# Substitutions in a minibinder against a bAvd-like domain-containing protein

The target is a bAvd-like domain-containing protein from Bacteria candidate phyla.

Target sequence: MIWIDFVPHIAKSSRYTIGQRIENKILDLLELSYITYCSEKEKKKDKISECILILDTLKFLISVAWEGKIIPNGKYEELALKLGEAGRMFGGWKKNLDNPQKKNRLA

Starting binder: MTEKQRKTYIKQMGLGLDFLVRLLRAIFSGDPKDVEYLMGKRAEFRAEAEERQAKEAAEEAAAQ

The predicted pose of the binder on its target:
Amino acid sequence: MIWIDFVPHIAKSSRYTIGQRIENKILDLLELSYITYCSEKEKKKDKISECILILDTLKFLISVAWEGKIIPNGKYEELALKLGEAGRMFGGWKKNLDNPQKKNRLA
Amino acid sequence: MTEKQRKTYIKQMGLGLDFLVRLLRAIFSGDPKDVEYLMGKRAEFRAEAEERQAKEAAEEAAAQ
Repeated sequence: MIWIDFVPHIAKSSRYTIGQRIENKILDLLELSYITYCSEKEKKKDKISECILILDTLKFLISVAWEGKIIPNGKYEELALKLGEAGRMFGGWKKNLDNPQKKNRLA
Repeated sequence: MTEKQRKTYIKQMGLGLDFLVRLLRAIFSGDPKDVEYLMGKRAEFRAEAEERQAKEAAEEAAAQ
């Protein structure tokens, strides 16, 4: 189901507001990543899933900014590569928690 | 949105995602000193973002 309410909400305050939303989501993700790192091992898997959700939200918001011509094609490609790398690292982190024989004593 | 504002947000998106990847690499490698260094730098990044966004809000209120 396509959320029309979601699209108008994102564009509510113009392109200026979507820039703030993206920047704030990146900062939130940095902080949650650290919180996850410091969390008890039993809590990390769910917190990493929250990080992945924020990352997916960032992918969507950045694509909307690109469609709205705020982000040029070349810059969008660069951002997409970084988002992909982060996603693979979150996925790997989560997978390592499922393998109790790993050396990572902080996980 | 002005062209200057747009360029600033694009730059900050890139820097922020680079910073995220570096933090995740430090976490994954088990380098706690590097994690602590990056979190200190993160505080500077957030402070700059908050100051800029507050300035933009003040300018919007004045411009009506």

All structures here are computed, and every verdict on binding comes from a predicted score for the interface, not a measurement.

## Candidate 1: I10D and I27L

With I10D and I27L, the binder ranks lower than the starting design, which remains the reference. In helix 1, binder Ile10 lies against target Ile71 and Lys75, whereas Asp10 reaches only Lys75. Binder Leu27 keeps its predecessor's contacts, so the charge beside a nonpolar target residue is the likelier cause.

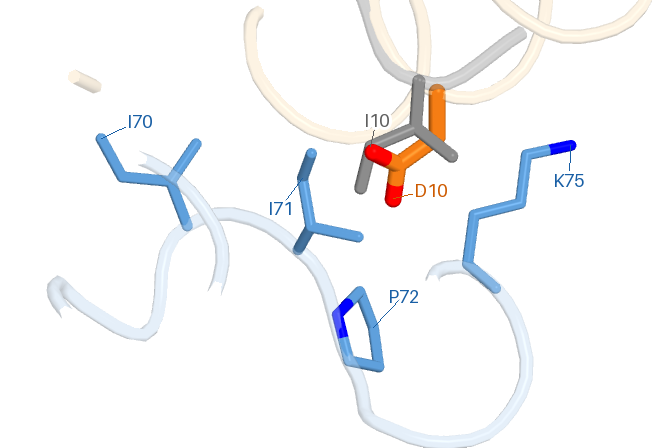
I10D, with the old side chain gray, the new one orange, and target Ile70, Ile71, Pro72 and Lys75 blue. The close-ups each come from a single predicted structure, whose polar contacts are dashed; only those that persist from model to model count as bonds in the text.

## Candidate 2: R42Q

R42Q is superior by the score and becomes the reference. This helix 2 position still touches target Leu30 and Glu31, but its salt bridge to Glu31 becomes a neutral hydrogen bond. The contacts do not explain the gain.

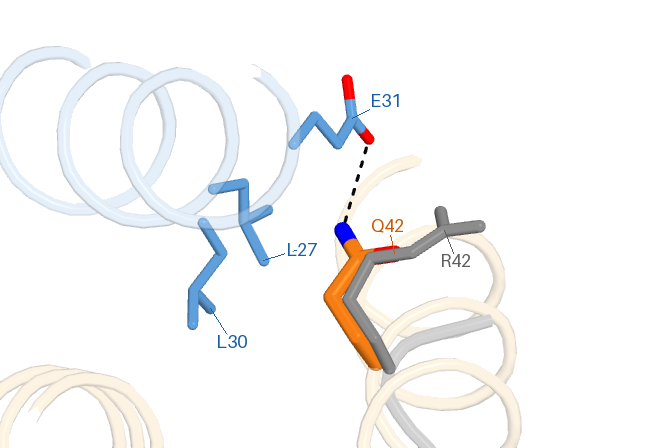
R42Q beside target Leu27, Leu30 and Glu31.

## Candidate 3: G16P

G16P is expected to give a far weaker binder and is dropped. Binder Gly16 only grazes the target. Pro16 reaches target Leu27, but other helix 1 residues lose target Ile71, Leu79 and Ala86. Proline cannot donate a backbone hydrogen bond and probably distorts the helix.

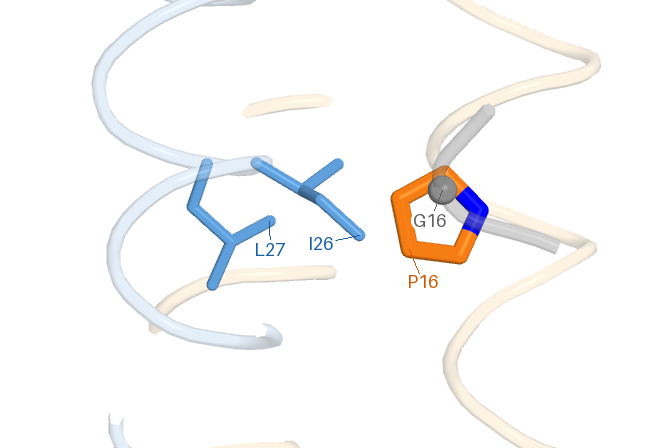
G16P near target Ile26 and Leu27.

## Candidate 4: L24I

L24I ranks about level with the reference and is not adopted. Binder Leu24 meets target Ala86, Met89, Phe90 and Trp93, while Ile24 retains only Met89 and Phe90. That smaller hydrophobic footprint appears sufficient.

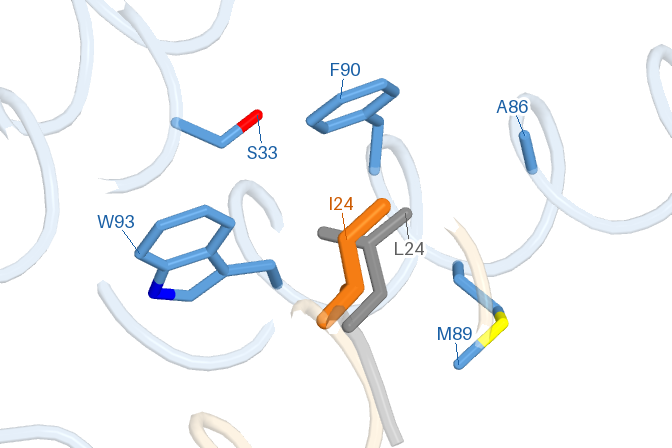
L24I among target Ala86, Met89, Phe90 and Trp93.

## Candidate 5: Y9L and R46K

Together, Y9L and R46K are inferior by the score, and neither is kept. Binder Tyr9 spans target Gly19, Gln20 and Glu23, but the smaller leucine reaches only Gly19. Binder Lys46, though still positive, loses the salt bridges that arginine's broad guanidinium group makes with target Asp28 and Glu31. Either loss could matter.

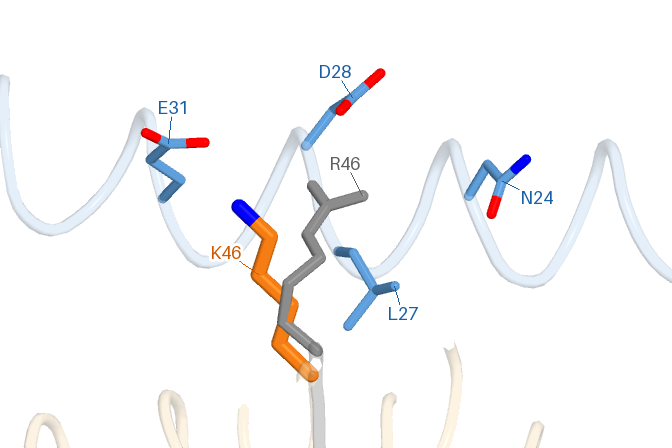
R46K with target Asn24, Leu27, Asp28 and Glu31.

## Candidate 6: R25K and R52M

The candidate carrying R25K and R52M ranks lower, so the reference stands. Binder Lys25 preserves both the salt bridge to target Glu85 and the contact with Met89. Uncharged Met52 cannot replace binder Arg52's salt bridge to target Glu23, making it the more plausible cause.

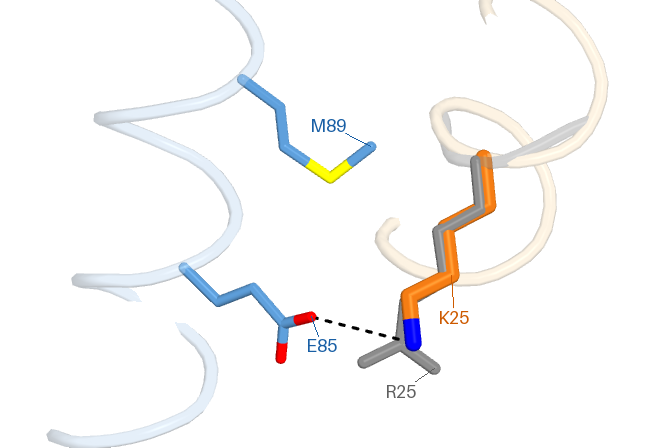
R25K beside target Glu85 and Met89.

## Candidate 7: I10Q and L17I

A weaker binder is predicted from I10Q with L17I, and both are set aside. Binder Ile17 keeps leucine's partners, target Ile26, Leu79, Lys82 and Leu83. Binder Gln10 leaves target Ile71 and Lys75 for Pro72 and a hydrogen bond to the Ile70 backbone, while binder Arg6 loses its own bond there. As with aspartate, a polar residue seems a poor fit at position 10, though neither is tested alone.

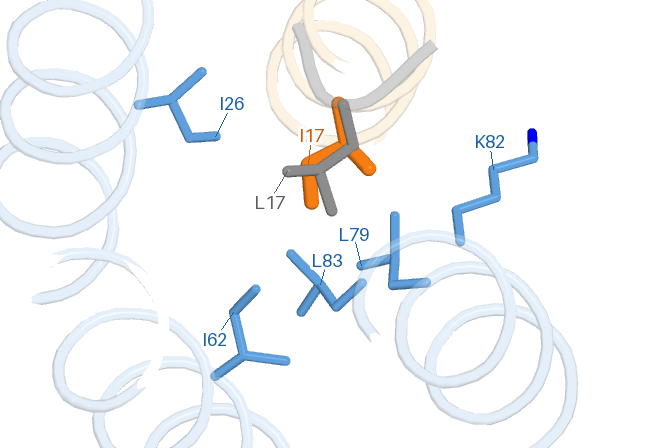
L17I among target Ile26, Leu79, Lys82 and Leu83.

## Candidate 8: Y9L and R52H

Pairing Y9L with R52H ranks far lower, leaving the reference unchanged. Binder Leu9 again loses target Gln20 and Glu23, and binder His52 offers Glu23 a hydrogen bond in place of a salt bridge. Disturbing the same glutamate from both helices may explain the size of the drop.

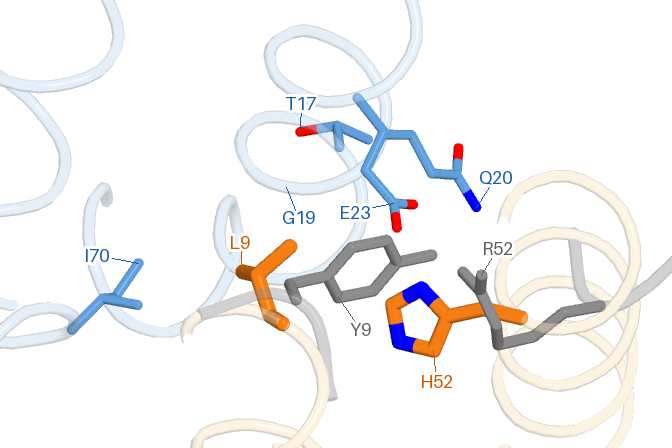
Y9L and R52H around target Gly19, Gln20 and Glu23.

## Candidate 9: M13L

By the score, M13L is inferior, so methionine stays. Binder Met13 extends into a hydrophobic patch of target Ile22, Ile26, Ile71 and Leu79. Leucine loses Ile26 and Ile71 and meets target Glu23 instead, suggesting that the patch suits a longer, unbranched chain.

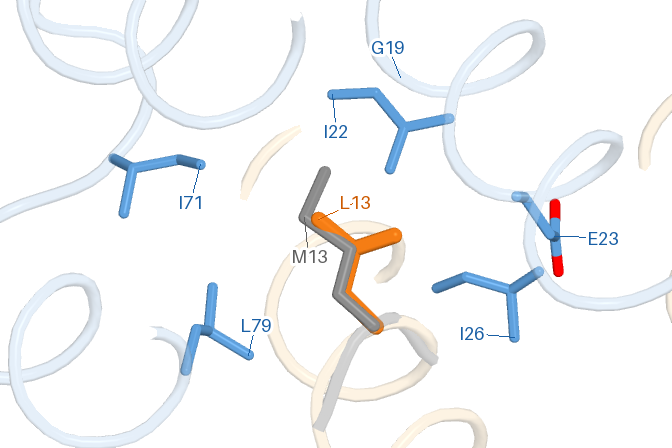
M13L with target Ile22, Glu23, Ile26, Ile71 and Leu79.

## Candidate 10: R6E and E56D

R6E plus E56D is expected to weaken binding and is not carried forward. In the reference, binder Arg6 hydrogen-bonds to the backbone of target Ile70, and binder Glu56 to target Gln20. Neither replacement holds a lasting contact, probably because glutamate cannot donate arginine's hydrogen bond and aspartate has less reach.

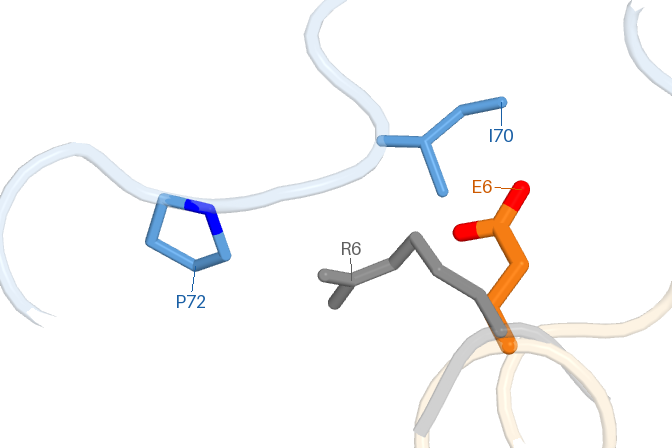
R6E near target Ile70 and Pro72.

## Candidate 11: L20I

L20I leaves the ranking essentially unchanged, and the reference keeps leucine. Both side chains rest against target Leu29 and Leu30, with isoleucine exchanging target Ala86 for Phe90. This nonpolar site seems to accept either shape.

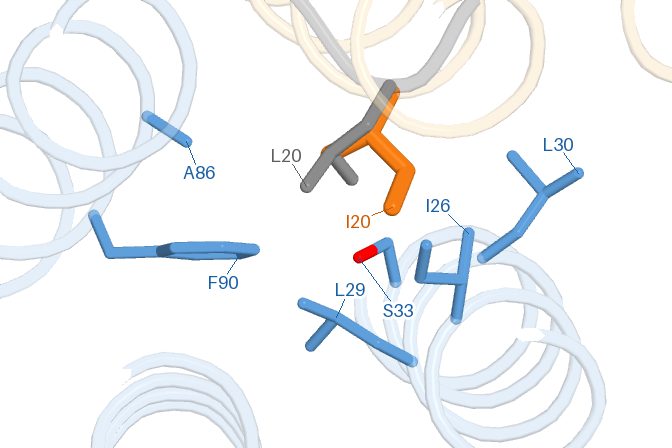
L20I among target Leu29, Leu30, Ala86 and Phe90.

## Candidate 12: F19Y and F28L

F19Y with F28L ranks higher, and both enter the reference. Binder Tyr19 keeps phenylalanine's contact with target Leu30. Binder Phe28 only brushes target Asn96 and Leu106, whereas Leu28 settles against target Met89 and Trp93. This added hydrophobic packing is a plausible source of the gain, although Tyr19 may contribute.

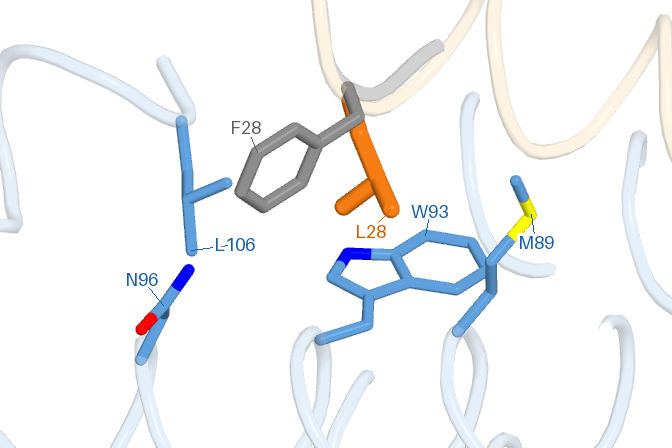
F28L with target Met89, Trp93, Asn96 and Leu106.

## Candidate 13: V21L and L23A

The combination of V21L and L23A is far inferior by the score and is discarded. Binder Val21 touches target Glu85 and Met89, while the larger leucine shifts to Lys82, Glu85 and Ala86. Shortening binder Leu23 removes its contact with target Leu30, which binder Tyr19 also loses. Adding bulk on one side of helix 1 and removing it on the other may unsettle its fit.

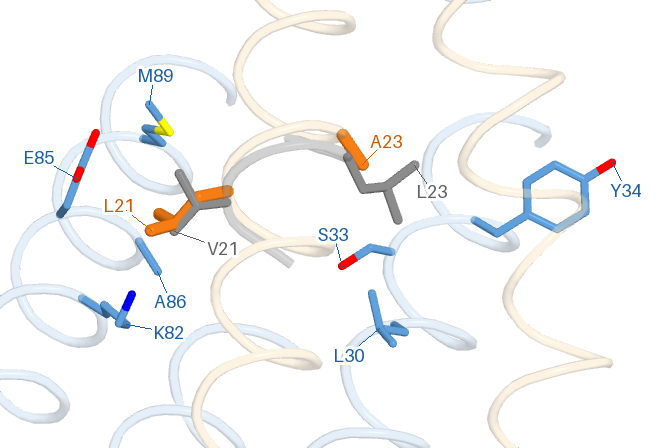
V21L and L23A with target Leu30, Lys82, Glu85, Ala86 and Met89.

## Candidate 14: P32K

P32K is comparable by the score, and the reference retains proline. Either residue at this helix 2 position only skims target Tyr37, consistent with a peripheral role.

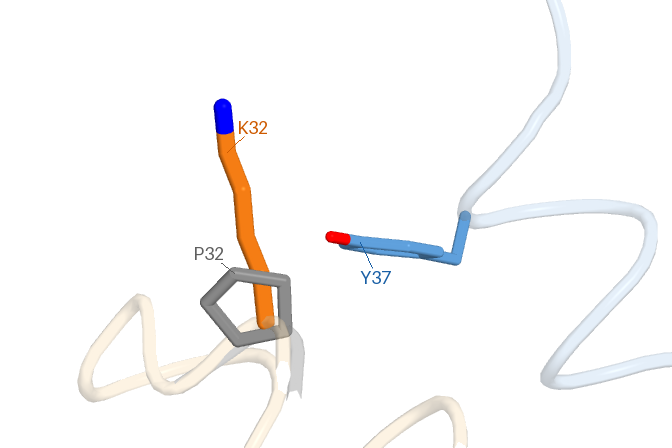
P32K near target Tyr37.

## Candidate 15: L28F and R46W

With L28F and R46W, the candidate is expected to be a weaker binder and is passed over. Binder Phe28 touches target Met89 and Leu106 but gives up Trp93. Binder Trp46 stays against target Leu27, yet loses the hydrogen bond to its backbone and the salt bridges to target Asp28 and Glu31. Both substitutions may carry a cost.

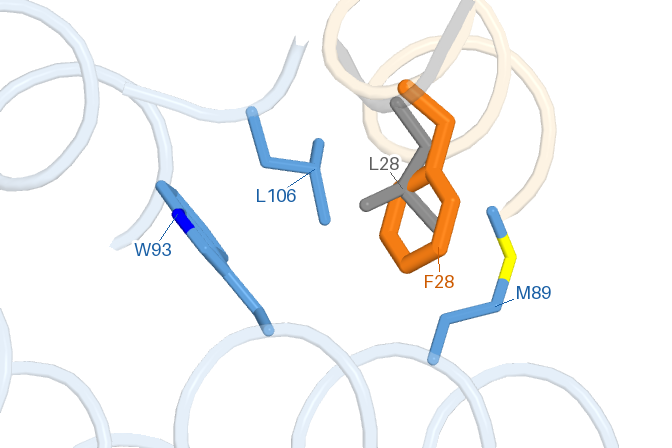
L28F beside target Met89, Trp93 and Leu106.

## Candidate 16: L38V and F45L

L38V with F45L ranks higher and becomes the reference. In helix 2, binder Leu38 has no persistent target partner, and Val38 only just reaches target Leu30. Binder Leu45 keeps phenylalanine's contact with target Leu27 but not Glu23. Elsewhere, binder Leu20 gains target Phe90 while other contacts lapse, so the reason for the improvement is unclear.

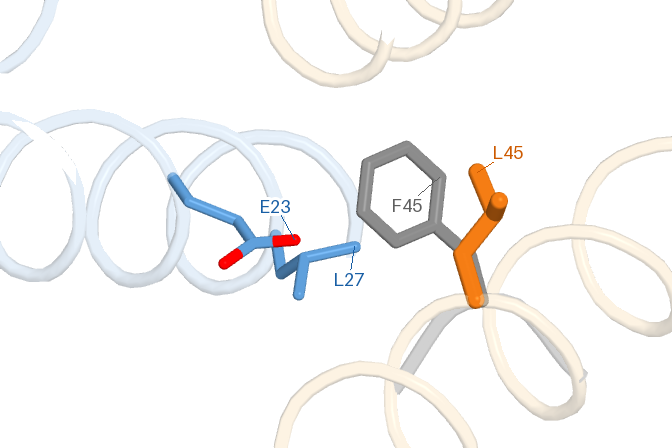
F45L beside target Glu23 and Leu27.

## The resulting design

Candidate 16 is the best overall and ranks far higher than the start. It carries F19Y, F28L, L38V, R42Q and F45L.

Final binder: MTEKQRKTYIKQMGLGLDYLVRLLRAILSGDPKDVEYVMGKQAELRAEAEERQAKEAAEEAAAQ

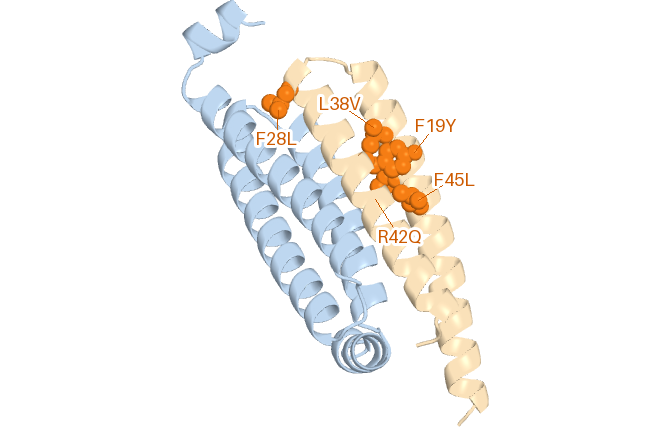
The final complex, with the target pale blue, the binder pale orange, and side chains that differ from the start as orange spheres.

## What this target wants from a binder

The predictions favor a hydrophobic face on binder helix 1: Ile10, flexible Met13, and aliphatic residues at 17, 20, 23, 24 and 28. Positions 20 and 24 accept leucine or isoleucine, while Leu28 extends the face against target Met89 and Trp93.

Around that face, they favor polar side chains with reach: binder Arg46 for target Asp28 and Glu31, binder Tyr9 and Arg52 for target Glu23, and binder Arg6 and Glu56 for hydrogen bonds. Glutamine is preferred to arginine at position 42.

They disfavor proline at 16, leucine at 13, polar residues at 10, enlarging 21 while trimming 23, and giving up the salt bridges at 46 and 52. Of these warnings, only those for 13 and 16 rest on single substitutions; the others are inferred from pairs.